# Helix Against Strand: Designing a Binder for a Serine- and Threonine-Rich Surface

## The site and the starting design

The target is a PEP-CTERM protein-sorting domain-containing protein from the Telluria group, and the sequence shown may be only one domain of it. The binder is a minibinder of 70 residues. Every structure and every effect on binding described here is computed by a prediction model; none has been measured in a laboratory.

Target sequence: MTKLIKYCLAAALAFGSAQASAGYIDLSQVQDVSAVLEEASSYDFGHRIVTTAAPGAANNGFSDRYTFALTTSYQTNALMTSTLYSDNTGLVITGFNLRTGAGALVFAGSVNPLFDAADQAWEFAGDRALTSGSYYLEVTGYTTAADASYSGTLAINAVPEPTSLALMLGGLAVLGVAMRRRA

Starting design: SDRLKELIEQAEKGDERAIMYLVHVARNLELKNKENPSISKAAERLIKEKDNSDPEKIIEAARELLKAVQ

Co-folded model of the target and the binder:
Amino acid sequence: MTKLIKYCLAAALAFGSAQASAGYIDLSQVQDVSAVLEEASSYDFGHRIVTTAAPGAANNGFSDRYTFALTTSYQTNALMTSTLYSDNTGLVITGFNLRTGAGALVFAGSVNPLFDAADQAWEFAGDRALTSGSYYLEVTGYTTAADASYSGTLAINAVPEPTSLALMLGGLAVLGVAMRRRA
Amino acid sequence: SDRLKELIEQAEKGDERAIMYLVHVARNLELKNKENPSISKAAERLIKEKDNSDPEKIIEAARELLKAVQ
Repeated sequence: MTKLIKYCLAAALAFGSAQASAGYIDLSQVQDVSAVLEEASSYDFGHRIVTTAAPGAANNGFSDRYTFALTTSYQTNALMTSTLYSDNTGLVITGFNLRTGAGALVFAGSVNPLFDAADQAWEFAGDRALTSGSYYLEVTGYTTAADASYSGTLAINAVPEPTSLALMLGGLAVLGVAMRRRA
Repeated sequence: SDRLKELIEQAEKGDERAIMYLVHVARNLELKNKENPSISKAAERLIKEKDNSDPEKIIEAARELLKAVQ
């Protein structure tokens, strides 16, 4: 298990480097996390970027997607951090958004004020449930360092149906009244 | 960095988001510092403590990581 996990991480990092061309590298990755997210109620996402391209947003940019499908309603929240080094090099995040599968914005992330400008943290806490359907978590940014990373968690929590809860409570009340009348 | 120290202070106050951030700061540090066992092992220990759901153990591991990066 441990060796396999380490090998998978190394292979993923190598893919980023292999996409280099003529001073531009599209460092984007797409991962389908459907099989894990609903089952585990969370998914830990991340991207270690190793690049030899010259620094600059256009040359070292990415738009990562973590795609998933939901079979019922969930509340969601997410957070992530990226590294910036003391020399102002690192992984700069420019967006952290949840979108429908068609690309419509659902939740826009914001910078967490606990962090200063040199180290970035982004988060969102959904103020409404996601319904069943297709979605993706989008992380956009660029690197100014040859080796930089981000890491975060997307979490979901099942939302009890208010109607189901009301029916359950209402059913208990009916049973309680019926029992009294039989007495 | 100063971020790790600040996160530890917030986690000691019971901030659940600070606890989650500590895990991801540790993951970034582990990946960046694979060639430094004192940092990478401390970071790996913190990451593993997430599975225990014990905030006090996560904070203890974060203090050890802070020592390793200083």

The site poses a mixed chemical problem. Its strands offer small polar residues, among them T81, S149, S151 and T153, beside the greasy L79. Loops add L114, F115 and Y85. Acidic residues (D44, D116, D119, E123) are scattered around the site, along with one basic residue, R48. A binder must therefore satisfy hydrogen-bonding groups, cover hydrophobic ones and place its charges with care.

The starting design meets this surface mostly with helix 2, while helix 1 lies near F115 and D119. Each variant below is compared with the working design, meaning the strongest predicted binder up to that point, and replaces it only if predicted to bind better.

## The S151 to T153 strand and the middle of helix 2

The first variant carries H24Q, in the middle of helix 2. Swapping in this mutation is predicted to leave the binder a much weaker binder of the target, so the starting design remains the working design. H24 hydrogen-bonds to S151 and T153, reaches the backbone of G152 and T153, and packs against all three residues. With Q24 the model finds no placement it trusts, so there are no new contacts to compare. One inference is that glutamine, lacking the aromatic ring, cannot fill histidine's role.

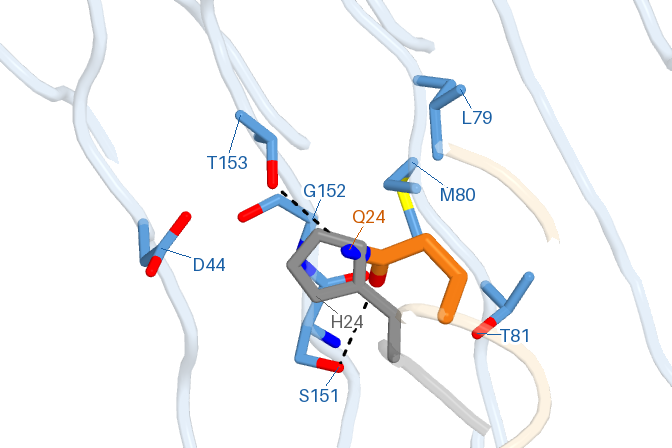
H24Q in close-up, with the old side chain in gray, the new one in orange and target residues, including S151, G152 and T153, in blue. In every panel, a dashed line is a polar contact in that particular model; a bond that most other predictions lack is treated as absent in the text.

The next variant is R27D, one helical turn further along. In silico, this mutation should lower affinity for the target, and it is not kept. R27 makes only slight contact with D44 and S151. D27 gains a hydrogen bond to S151, but the binder shifts and R3 loses its salt bridge with D116. A plausible reason is charge: an acid here sits in the neighborhood of D44, which is also negative.

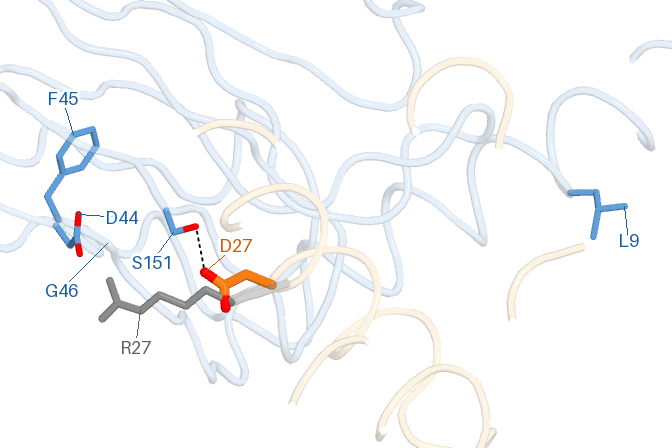
R27D in close-up, with target residues D44 and S151 among those drawn.

## The F115 to D119 edge and helix 1

E6K changes a residue on helix 1. The predicted affinity of the binder for the target following this mutation, with the starting design as reference, increases, and E6K is carried forward into the working design. E6 packs on L114. K6 instead packs on F115 and forms a salt bridge with D119. The binder also shifts, at some cost: R3 gives up its packing on F115 and its salt bridge with D116, and Y21 its hydrogen bond to N112. The gain probably reflects the exchange of a negative charge for a positive one beside an acidic patch.

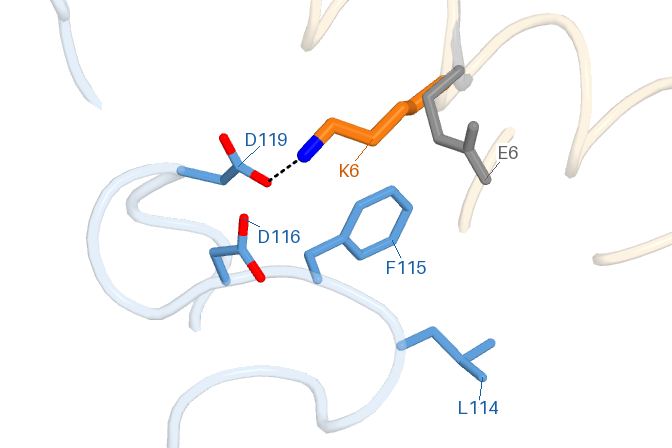
E6K in close-up, with target residues L114, F115, D116 and D119.

## Along the face of helix 2

M20F sits near the start of helix 2. The likely effect of this mutation, according to the model, is that binding gets much weaker, and the working design stands. M20 packs on L79. For F20 the prediction yields no dependable arrangement, so its contacts cannot be read. Both side chains are hydrophobic, which suggests that the bulk and stiffness of the phenylalanine ring are the trouble.

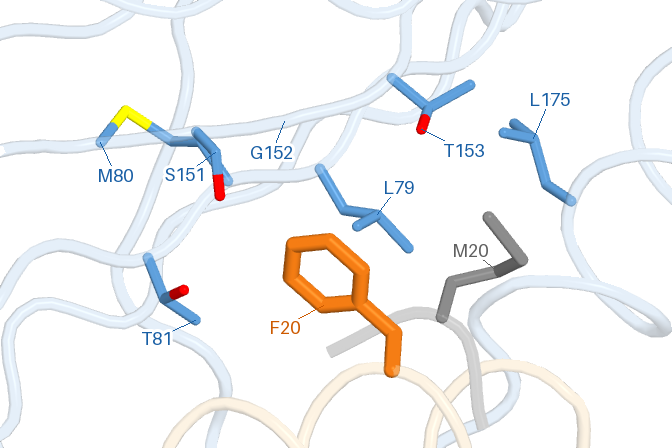
M20F in close-up, with target residues L79, T81 and T153 among those drawn.

H24G returns to the histidine position, now in the E6K background. Swapping in this mutation is predicted to leave the binder a much weaker binder of the target, and it is set aside. H24 still hydrogen-bonds to S151, T153 and the backbone of G152 and T153, while packing on S151 and G152. Again the model reaches no trustworthy pose. Glycine has no side chain with which to make any of these contacts, which is the simplest explanation.

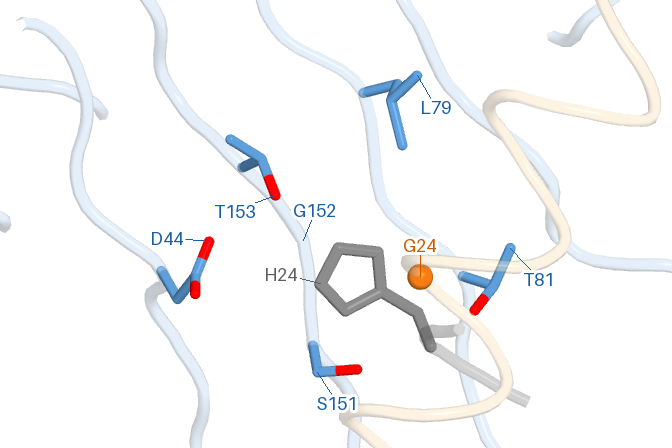
H24G in close-up, with target residues S151, G152 and T153 among those drawn.

L31K lies toward the end of helix 2. In silico, this mutation should lower affinity for the target by a large margin, so L31 stays. L31 packs on R48. K31 leaves the model without a pose it can stand behind. The likely problem is that lysine brings a positive charge toward an arginine that is already positive.

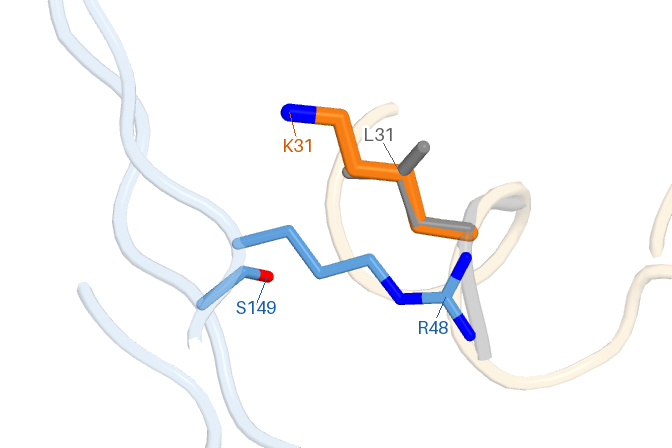
L31K in close-up, with the variant laid onto the earlier design's pose and target residues R48 and S149 drawn.

Y21V removes a tyrosine near the start of helix 2. The predicted affinity of the binder for the target following this mutation, with the working design as reference, decreases sharply, and the tyrosine is retained. Y21 packs on L79, M80 and A121, and hydrogen-bonds to E123 and the backbone of W122. V21 packs on T81 and F115 only. The binder shifts too, and R17 loses its packing on L79 and E123. Valine is smaller and has no hydroxyl group, so it probably cannot replace tyrosine's combination of bulk and polarity.

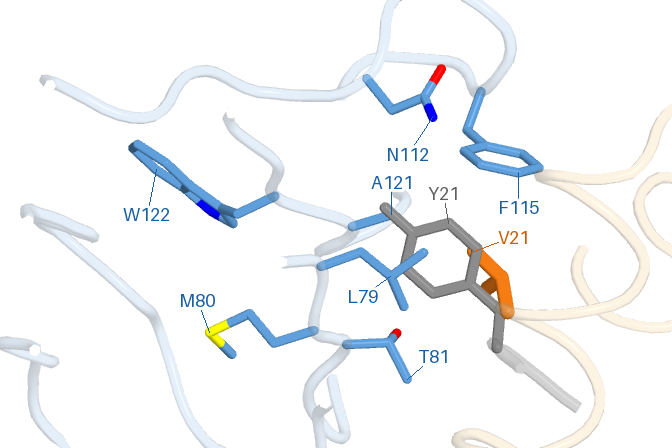
Y21V in close-up, with target residues L79, M80, A121 and W122 among those drawn.

R27E places the other acidic residue at position 27. The likely effect of this mutation, in the model's estimate, is that binding gets weaker, and R27 is kept. In the working design R27 hydrogen-bonds to S151 and packs on it. E27 keeps the hydrogen bond but puts a negative charge close to D44, and R17 loses its packing on L79. As with R27D, repulsion from D44 is a reasonable inference.

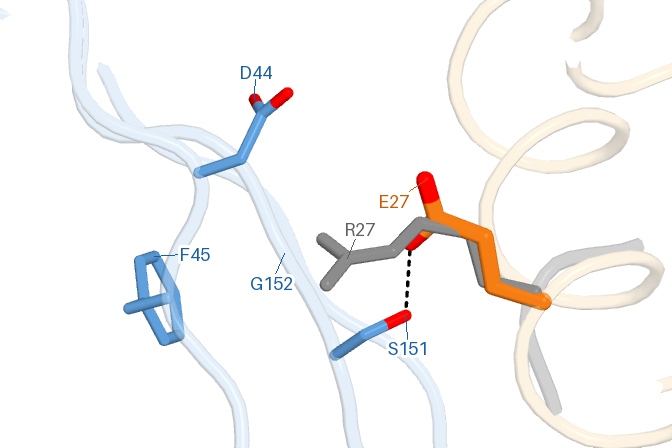
R27E in close-up, with target residues D44, F45, S151 and G152.

V25F enlarges a side chain at the margin of the contact surface. Swapping in this mutation is predicted to leave the binder a weaker binder of the target, so V25 remains. Valine and phenylalanine alike make only marginal contact with T81. Elsewhere, R3 gains hydrogen bonds to the backbone of L84 and A118, and N28 packs on T83, while R17 loses its packing on L79. These contacts do not explain the result.

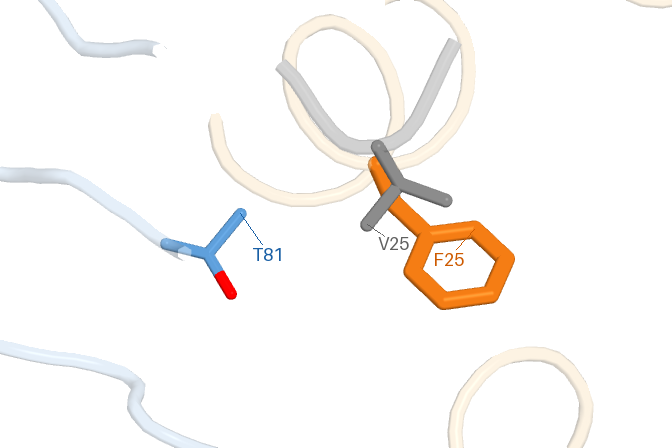
V25F in close-up, with target residue T81.

## The end of helix 1

E12D shortens an acidic side chain by one carbon. In silico, this mutation should not alter affinity for the target to any real extent, and the working design is unchanged. Neither E12 nor D12 has a lasting contact with the target, and the charge is the same, so little difference would be expected.

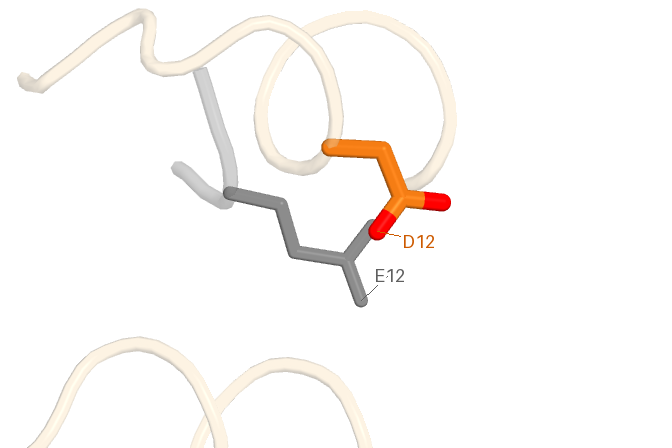
E12D in close-up, with no target residue near enough to be drawn.

## The middle and far end of helix 2

H24Q appears again, this time with K6 in place. The predicted affinity of the binder for the target following this mutation, with the working design as reference, decreases greatly, and H24 is kept. Here the glutamine can be seen in place: it packs on L79 and G152, hydrogen-bonds to T153 and the backbone of G152, and uses its own backbone to hydrogen-bond to S151. The binder has shifted, however. Y21 gains a hydrogen bond to N112 and K32 one to Y85, while R17 loses its packing on L79 and E123. Since many polar contacts survive, the missing aromatic ring is again a fair suspect.

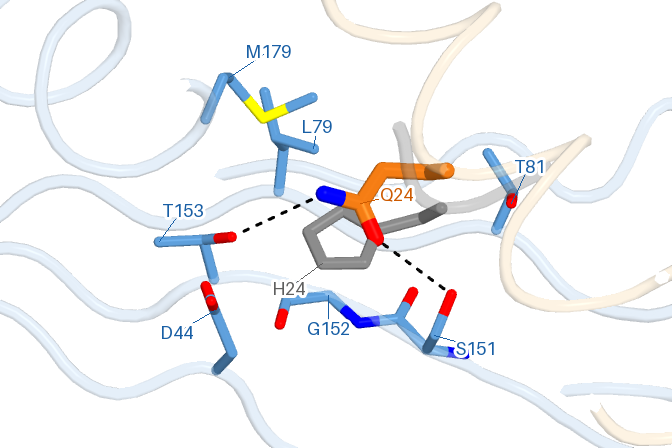
H24Q in close-up in the E6K background, with target residues L79, S151, G152 and T153 among those drawn.

K32N is near the end of helix 2. The likely effect of this mutation, as modelled, is that binding gets much stronger, and K32N joins E6K in the working design. K32 packs on Y85 alone. N32 packs on both T83 and Y85 and hydrogen-bonds to T83 and D147. Nearby, N28 gains packing on S82, and K34 no longer sits close to the like-charged R48. Asparagine's compact, polar side chain seems better matched to this polar patch than lysine's long one.

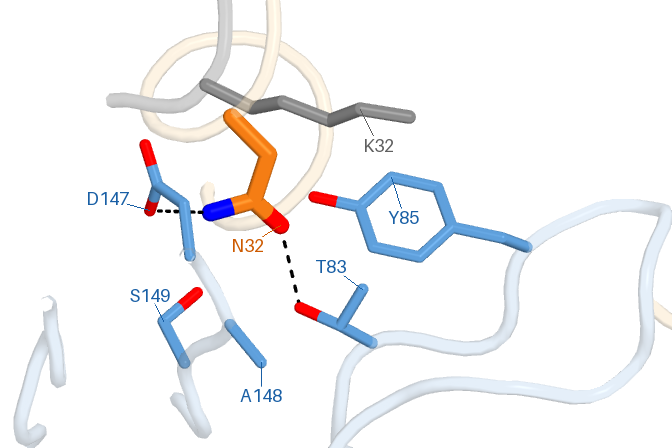
K32N in close-up, with target residues T83, Y85 and D147 among those drawn.

H24N tests a shorter amide at the histidine position. Swapping in this mutation is predicted to leave the binder a weaker binder of the target, though the drop is smaller than with glutamine or glycine, and H24 stays. N24 reproduces the histidine's contacts: hydrogen bonds to S151, T153 and the backbone of G152, with packing on S151 and G152. M20 gains packing on T153, but N32 loses its hydrogen bond to D147. The direct contacts do not account for the loss; the absent ring may contribute.

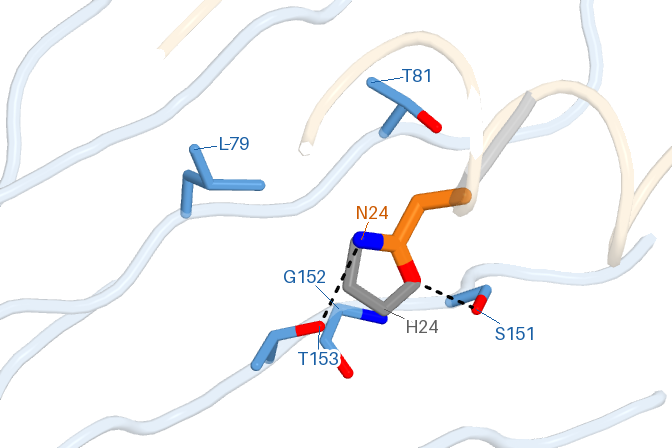
H24N in close-up, with the old binder laid onto the new pose and target residues S151, G152 and T153 among those drawn.

N28Q lengthens an amide side chain by one carbon. In silico, this mutation should lower affinity for the target severely, and N28 is retained. N28 hydrogen-bonds to S149 and the backbone of T81, and packs on S82, S149 and Y150. Q28 hydrogen-bonds to the backbone of T81 and T83 and packs on T81 and S82, losing S149 and Y150. N32 also loses its hydrogen bond to D147. As the polar group is the same, the extra length is the likely culprit.

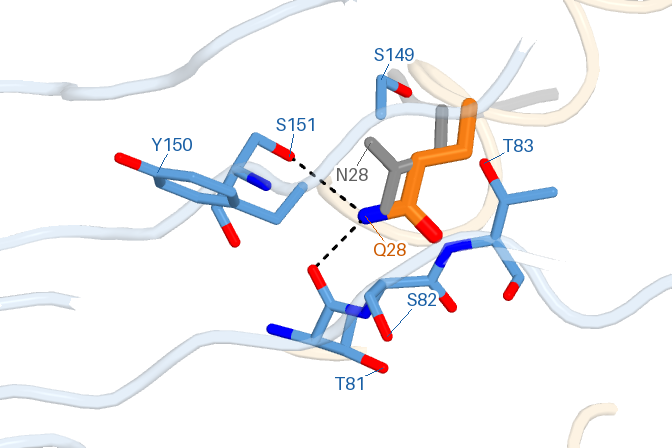
N28Q in close-up, with target residues T81, S82, T83, S149 and Y150 among those drawn.

## The two ends of helix 2

R17K exchanges one basic residue for another at the start of helix 2. The predicted affinity of the binder for the target following this mutation, with the working design as reference, is maintained, and R17 stays. R17 packs on E123 and forms a salt bridge with it. K17 does both and also packs on L79. Preserving the positive charge probably preserves the main interaction.

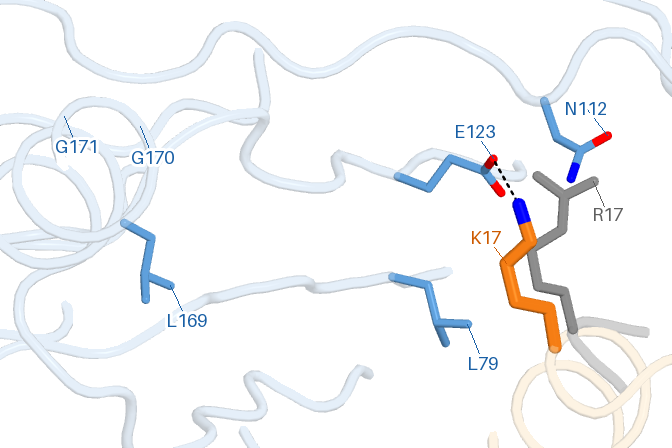
R17K in close-up, with target residues L79 and E123 among those drawn.

L31M revisits the position facing R48. The likely effect of this mutation, by the model's reckoning, is that binding gets neither stronger nor weaker, so L31 remains. L31 packs on R48 and hydrogen-bonds to it through its own backbone. M31 packs on R48 and S149, without that hydrogen bond. Both side chains are uncharged and hydrophobic, which may be what this position needs.

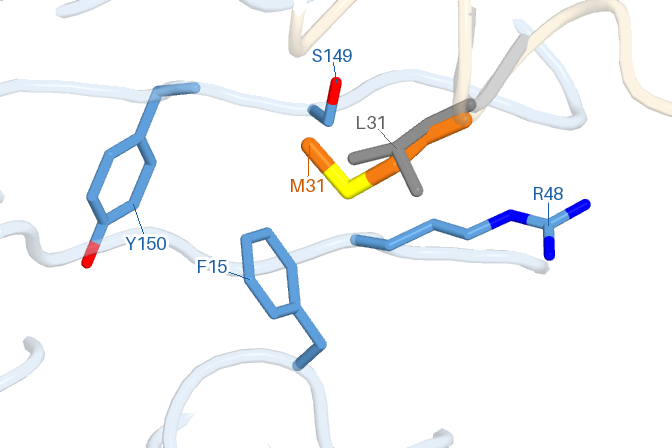
L31M in close-up, with target residues R48, S149 and Y150 among those drawn.

## What this target wants from a binder

The best design overall is the starting design with E6K and K32N, and it is predicted to bind far more strongly than the start.

Final design: SDRLKKLIEQAEKGDERAIMYLVHVARNLELNNKENPSISKAAERLIKEKDNSDPEKIIEAARELLKAVQ

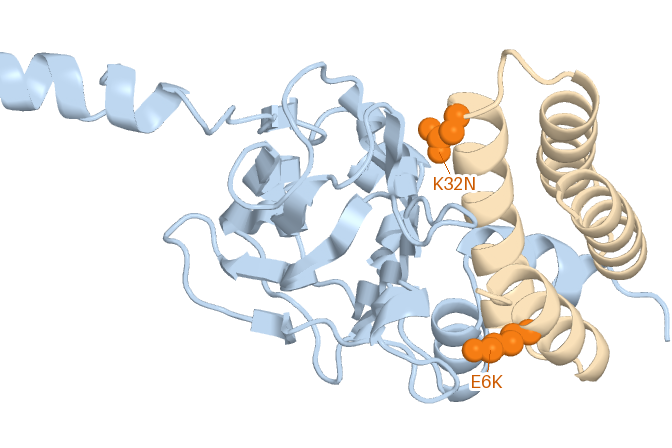
The whole final complex, with the target in pale blue, the binder in pale orange and the side chains of K6 and N32 as orange spheres.

The predictions favor a binder that lays helix 2 along the polar strands and matches each side chain closely to its surroundings. At position 24 they favor histidine, which meets S151, G152 and T153; glutamine, glycine and asparagine all fall short, even when many contacts persist. At position 28 they favor asparagine over the longer glutamine, and at position 32 asparagine over lysine, beside T83, Y85 and D147.

The hydrophobic contacts look equally particular. Beside L79, the predictions favor methionine over phenylalanine at position 20, and at position 21 a tyrosine that can both pack and hydrogen-bond, rather than valine. Position 31 accepts leucine or methionine next to R48, but not lysine. Enlarging V25 is also disfavored, for reasons the contacts leave open.

Charge should oppose charge. The predictions favor lysine over glutamate at position 6, near D119, and either arginine or lysine at position 17, facing E123. Acids at position 27, near D44, are best avoided. R3 and K50 also meet acidic residues, D119 and D44 respectively, but no variant tests them. Position 12, which has no lasting contact, tolerates the one conservative change tried.